This site posed a problem of mixed chemistry: exposed nonpolar side chains lay among charged groups and open backbone, spread over helices, strands and loops. A binder had to cover the greasy surface without burying polar groups unpaired. The target was the bacterial YcgL domain-containing protein GY26_19525, and the binder was a 72-residue minibinder that met it with two helices.

Target sequence: MSAGEQRLLCEVVKSPRLDEMYLYLDKARGMAAVPQALRERFGRPIPVMTLLLRAERPLARVDVHQVMAAIRAQGFYLQMPPAKEGYLLDLFTPRDTDDTPHA

Starting binder: SPVVDAAIEALFERYEAMRRAIRRILRRGRRSGGLSDEDRRRIRALRAAFRRSYRRFLRFLRREAELAAASQ

Here is the predicted structure of the unmutated complex.
Amino acid sequence: MSAGEQRLLCEVVKSPRLDEMYLYLDKARGMAAVPQALRERFGRPIPVMTLLLRAERPLARVDVHQVMAAIRAQGFYLQMPPAKEGYLLDLFTPRDTDDTPHA
Amino acid sequence: SPVVDAAIEALFERYEAMRRAIRRILRRGRRSGGLSDEDRRRIRALRAAFRRSYRRFLRFLRREAELAAASQ
């Protein structure tokens, strides 16, 4: 069994400006691998965790093979909020009431 | 890559447009005592449209990564 020999040290960061958006980054390259347009939209990355990605270790909300392939090919994987309807509703739950001016 | 940058810009523009449209519906629902069936259908349609755009975007990124790898 030769599974698991390829591993990727990954840094997971979240956006301070875009709710529920994450980047899975090659730890060594960091945000430098991320296209300028995305860096500008994403803002200053907030560290969430470091992961050792391996094909035999599934991720909860995304195919680990897809993430590892993206990191190898372009140095990052952008995770938008899941397509599941329930998660999108949570994203739009009224934390922002009509007249709450709190910045 | 300029092509990748443009795709990212377009995706985020669609995301923000969906977000604004859903917020308007939710705000009206709070003022009206709840969401109508039409409002719920509109929210589902907005999400579905964005989901299609997001899936198209992921396929585009995969294709661009494959092209970059082939040029090495």

All structures were predicted, and every verdict on binding was calculated from their interfaces rather than measured. Each candidate carried mutations in the binder and was compared with the incumbent, the best design up to that point.

## Candidate 1

F12Q/I22M/L58A was predicted to destabilize the complex. In the starting binder, F12 on helix 1 had nestled among target L18, M21, L38 and R41, while I22 met target F92 and L58, on helix 2, met target Y77. The candidate could not be placed reliably, leaving the damage unassigned, and the starting design remained the incumbent.

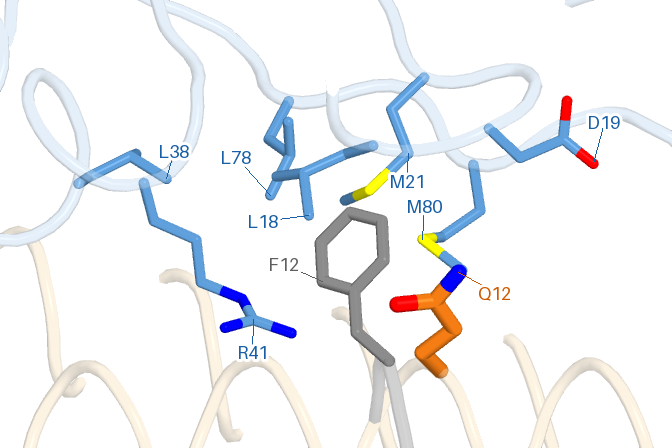
F12Q is shown with target L18, M21, L38 and R41, with the old side chain gray, the new one orange and target residues blue. In every panel, a dashed line is a polar contact in that particular model; the text goes by what most predictions agree on, which may be fewer bonds.

## Candidate 2

Y15L left predicted affinity essentially unchanged and was not adopted. The tyrosine had lain against target M21, M80 and L91, whereas leucine only grazed M80. The binder shifted, and its R51 left target A83. The contacts did not explain why these losses cost so little.

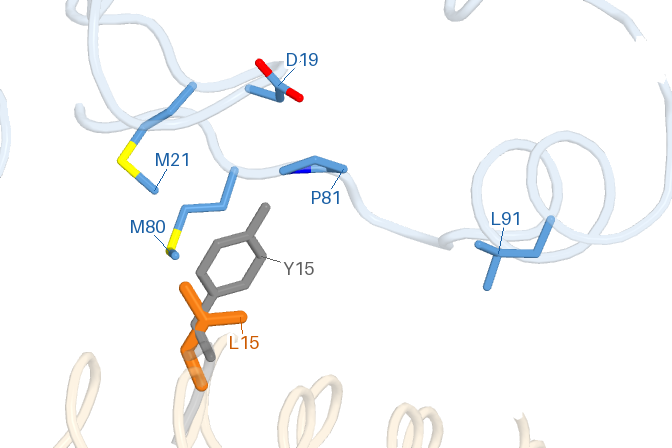
Y15L is shown with target M21, M80 and L91.

## Candidate 3

With E16D/R30K/L61F, predicted affinity held about level. Binder D16 formed a salt bridge with target R41 as binder E9 lost its own, and K30 found no lasting partner. F61 spread over target A70, Q74 and F76, where leucine had merely brushed Q74. The added contact brought no net gain, so the incumbent stayed.

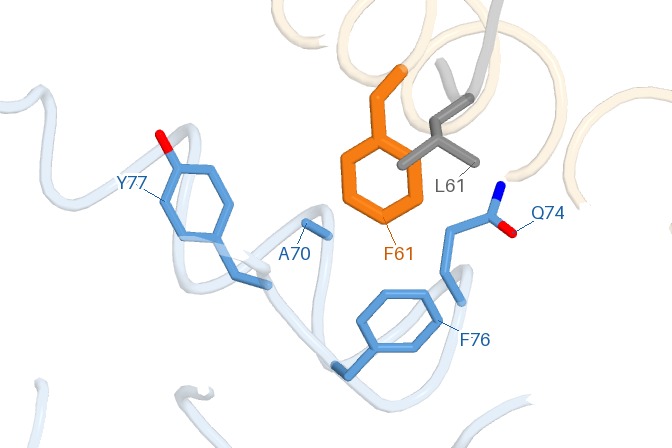
L61F is shown with target A70, Q74 and F76.

## Candidate 4

R47A was predicted to stabilize the complex greatly and became the incumbent. The arginine on helix 2 had paired with target E85; alanine instead sat against target A83. Binder R40 took up a salt bridge to E85, while binder Y15 and L26 gained contact with target F92 and L89, respectively. Removing a long side chain probably let the helices settle better while another arginine satisfied the charge.

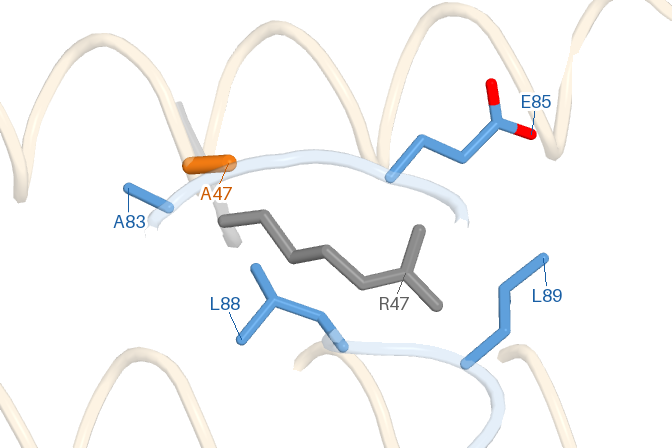
R47A is shown with target A83, E85, L88 and L89.

## Candidate 5

Predicted affinity fell sharply with I22R/R23V/R44Y, which was discarded. Binder R22 kept target F92 but lost isoleucine's contact with target L88. V23 gave up a hydrogen bond to the F92 backbone, and Y44 touched target E85 without arginine's salt bridge. Either the charge beside nonpolar surface or the lost polar pairings could have been responsible.

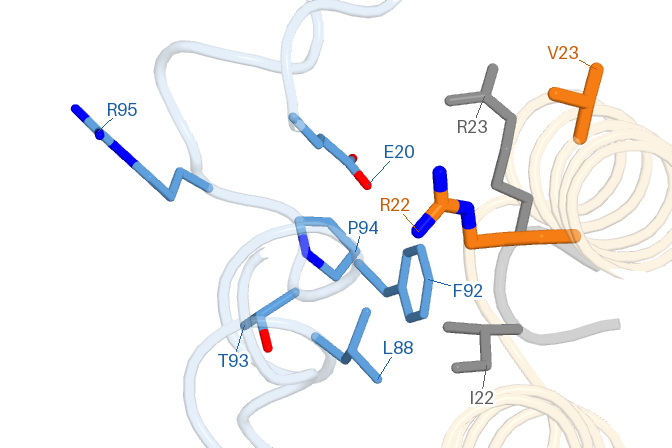
I22R and R23V are shown with target L88 and F92.

## Candidate 6

R19Y/Y54W/R62T was predicted to destabilize the complex severely, and the incumbent stood. Binder Y19 still met target F92, and T62 lost only glancing contacts. W54 stayed against target M80 but lacked tyrosine's hydrogen bonds to target Y77 and the L78 backbone. Losing the hydroxyl was a plausible cause, though it was not tested alone.

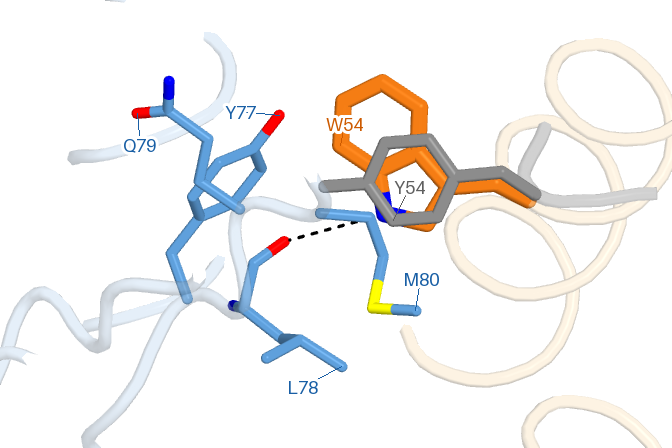
Y54W is shown with target Y77, L78 and M80.

## Candidate 7

D5E/R19K/L58N increased predicted affinity, and all three mutations were carried forward. The longer binder E5 reached target P35 and hydrogen-bonded to the backbone of target Q36 as well as A37. K19 preserved the contact with target F92, while N58 only skimmed target Y77, which leucine had leaned on. Some packing against target F92 and L89 disappeared elsewhere, and no single mutation could be credited.

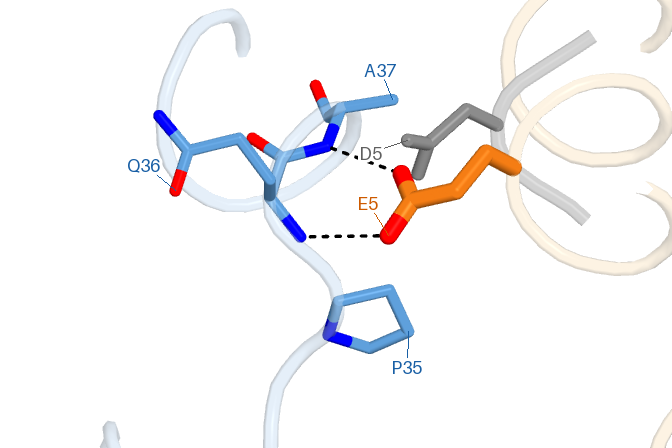
D5E is shown with target P35, Q36 and A37.

## Candidate 8

I8V/L26F/R40G lowered predicted affinity and was set aside. Binder V8 retained target P35, A37 and L38, and F26 added target L89 to its contact with F92. Glycine at binder position 40, however, removed a salt bridge to target E85. That loss, perhaps with glycine's tendency to loosen helices, may have outweighed the extra packing.

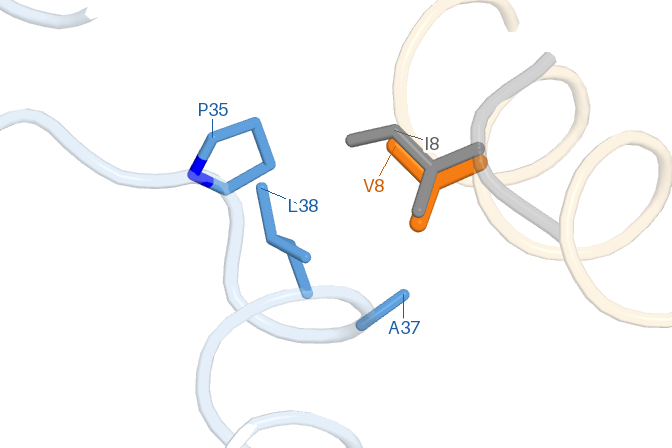
I8V is shown with target P35, A37 and L38.

## Candidate 9

For I43G/L61K, the prediction was a strongly destabilized complex, and neither mutation was kept. Binder I43 had lain at the fringe of target E85 and L89, and L61 against target Q74 and F76. No trustworthy arrangement emerged afterward. Glycine might have weakened helix 2, or lysine might have suited the aromatic neighbor poorly.

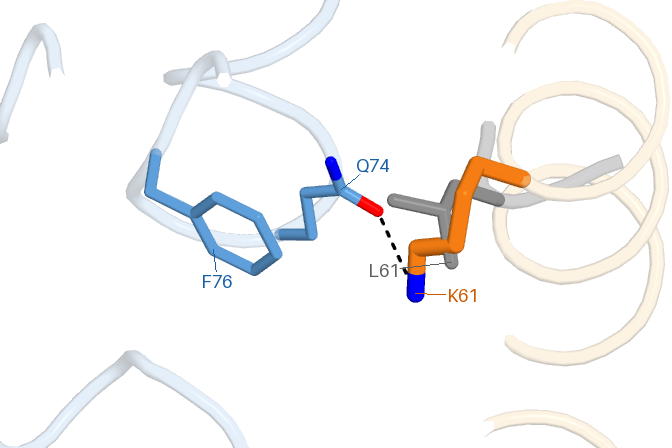
L61K is shown with target Q74 and F76.

## Candidate 10

V4F/I8L brought a large drop in predicted affinity and was rejected. Binder F4 still touched target P35, but L8 lost that proline while keeping target A37 and L38. Binder E5 also came away from target P35 and Q36. Both replacements were hydrophobic, suggesting that shape mattered at this end of helix 1.

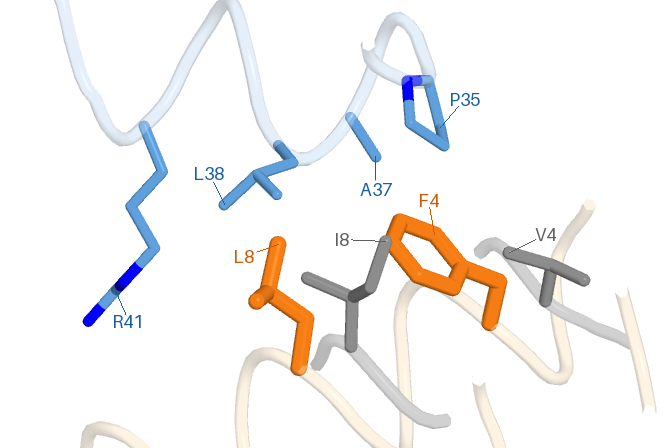
V4F and I8L are shown with target P35, A37 and L38.

## Candidate 11

L11V was predicted to destabilize the complex markedly, so leucine stayed. It had made only faint contact with target L78, and valine made none that persisted. Farther away, binder E5 lost target P35, I22 lost target L88, and Y54 lost its hydrogen bond to target Y77. Valine, shorter and less comfortable in a helix, may have disturbed the binder's overall seating.

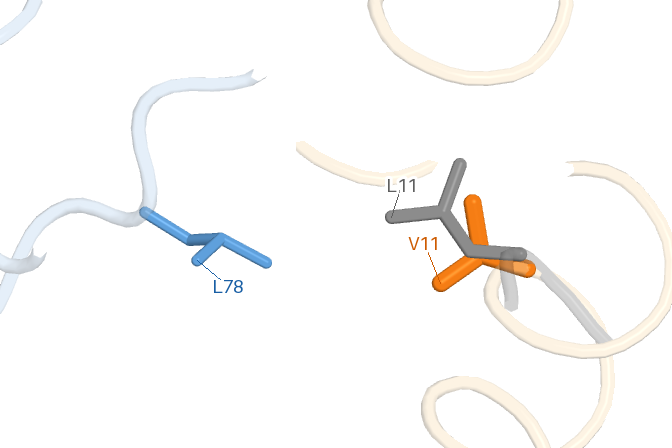
L11V is shown with target L78.

## Candidate 12

Predicted affinity decreased steeply with F12Q/L26T/R51Q, leaving the incumbent in place. Binder F12 had filled the space among target L18, M21, L38, R41 and L78; L26 had met target F92, and R51 had brushed target A83. As in candidate 1, the binder's placement was uncertain. This cast suspicion on the shared polar glutamine at position 12 without isolating it.

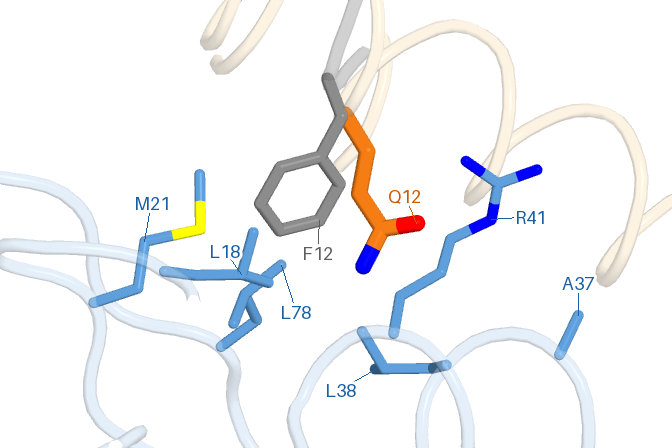
F12Q is shown with target L18, M21, L38, R41 and L78.

## Candidate 13

E5D/L61T was predicted to stabilize the complex and took over as incumbent. Binder D5 returned to contacting target A37 and its backbone. T61 traded packing against target Q74 and F76 for a hydrogen bond to Q74, while binder Y15 and M18 regained target F92. Because this gain included a reversal of D5E, neither acid was clearly superior at position 5.

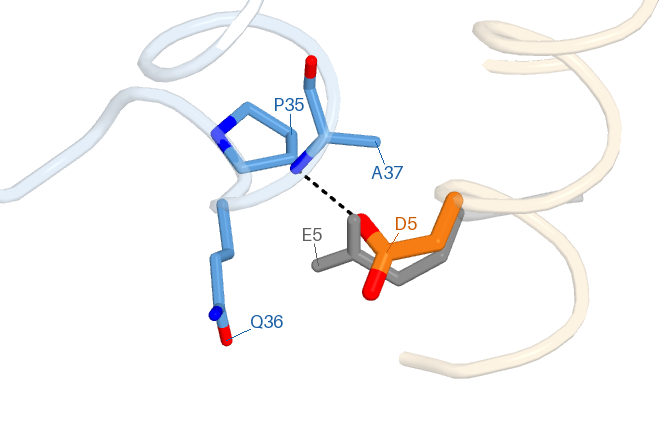
E5D is shown with target P35, Q36 and A37.

## Candidate 14

R40E greatly decreased predicted affinity and was dropped. Arginine had formed a salt bridge with target E85, whereas glutamate held no stable contact. Binder Y15 and M18 also lost target F92. This isolated charge reversal suggested that the pairing helped hold the binder in place, with repulsion between the acids possibly adding to the penalty.

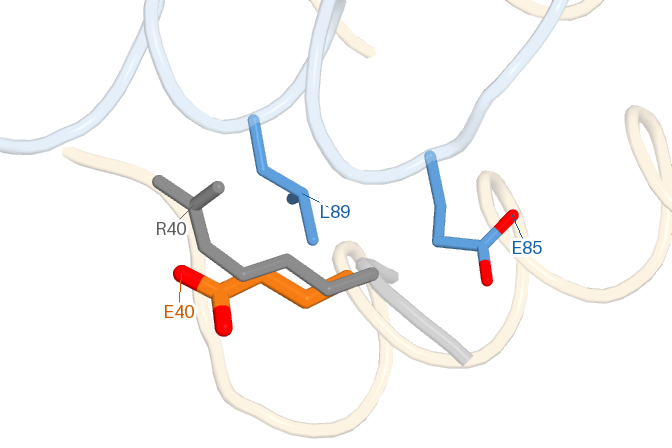
R40E is shown with target E85 and L89.

## Candidate 15

With I22V, predicted affinity rose, giving a new incumbent. Valine retained both of isoleucine's partners, target L88 and F92. Elsewhere, binder L11 gained target M80 and binder M18 gained target A83, although binder D5 lost its backbone hydrogen bond and the contacts of F12 and Y15 were rearranged. The slightly smaller side chain may have allowed helix 1 a better fit.

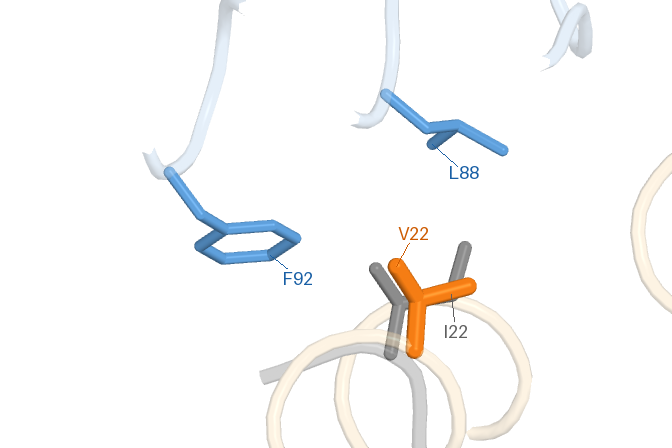
I22V is shown with target L88 and F92.

## Candidate 16

K19E/F50L was predicted to destabilize the complex substantially and was not retained. Binder K19 had rested along target L91 and F92, but the shorter, negative glutamate lost both. L50 kept target M80 while losing the ring's contact with target A83. A new salt bridge between binder E16 and target R41 apparently could not offset the thinner packing.

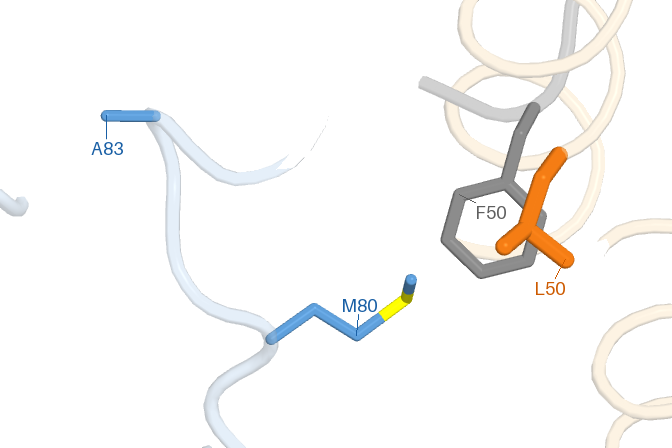
F50L is shown with target M80 and A83.

## Candidate 17

D5G/F12M/R40I produced a far lower predicted affinity, and the incumbent remained. The mutations removed the binder's aspartate beside target A37, its ring among target M21, L38, R41, L78 and M80, and an arginine paired with target E85. Without a dependable model of the complex, methionine's merits at position 12 could not be judged separately.

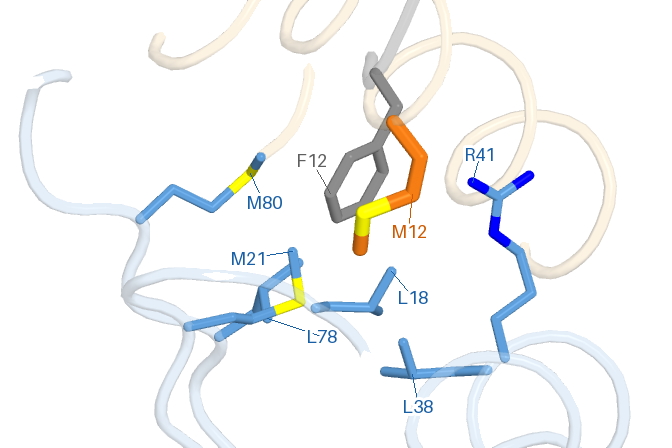
F12M is shown with target M21, L38, R41, L78 and M80.

## Candidate 18

V22A/I43N was predicted to destabilize the complex heavily and was discarded. Binder A22 lost target L88 and F92, only grazing L89, and N43 moved from target E85 to L89. Binder D5, F12 and K19 each lost contact too. Alanine was probably too small where valine had fitted, though the polar asparagine may have shared the blame.

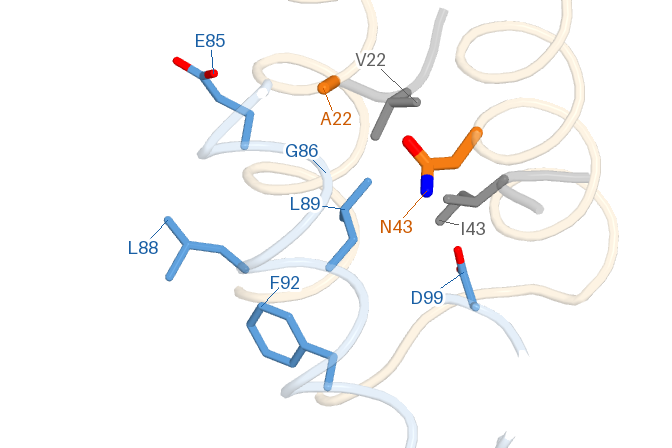
V22A and I43N are shown with target E85, L88, L89 and F92.

## What the predictions favored

The best design was candidate 15, which carried R19K/I22V/R47A/L58N/L61T relative to the start. Its interface was modelled with confidence, and its predicted affinity was much higher.

Final binder: SPVVDAAIEALFERYEAMKRAVRRILRRGRRSGGLSDEDRRRIRALAAAFRRSYRRFNRFTRREAELAAASQ

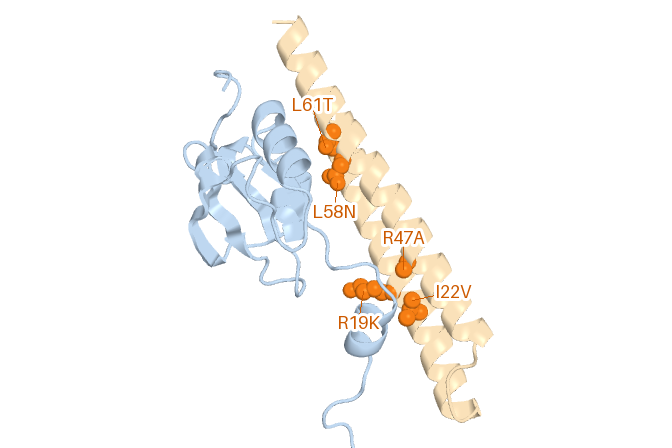
The whole final complex is shown with the target pale blue, the binder pale orange and side chains that differ from the start as orange spheres.

Along helix 1, the predictions favored nonpolar side chains of well-matched size: binder V4 and I8 against target P35, L11 against target M80, and F12 in the patch around target M21, L38 and L78. Target L88 and F92 suited a compact, branched residue at binder position 22, with K19, R23 and L26 also covering F92.

Along helix 2, they favored binder R40 and R44 paired with target E85, alanine at position 47 beside target A83, and the rings of F50 and Y54 against target M80. Y54 also hydrogen-bonded to target Y77 and the L78 backbone, and T61 to target Q74.

The clearest changes to avoid were R40E and L11V, each of which lowered predicted affinity sharply on its own. Replacing binder F12 or Y54, putting an acid at position 19, or placing a charge or alanine at position 22 was also disfavored, though only in combination with other mutations. The two gains from single mutations both came from smaller side chains, suggesting that overall fit mattered more than added bulk.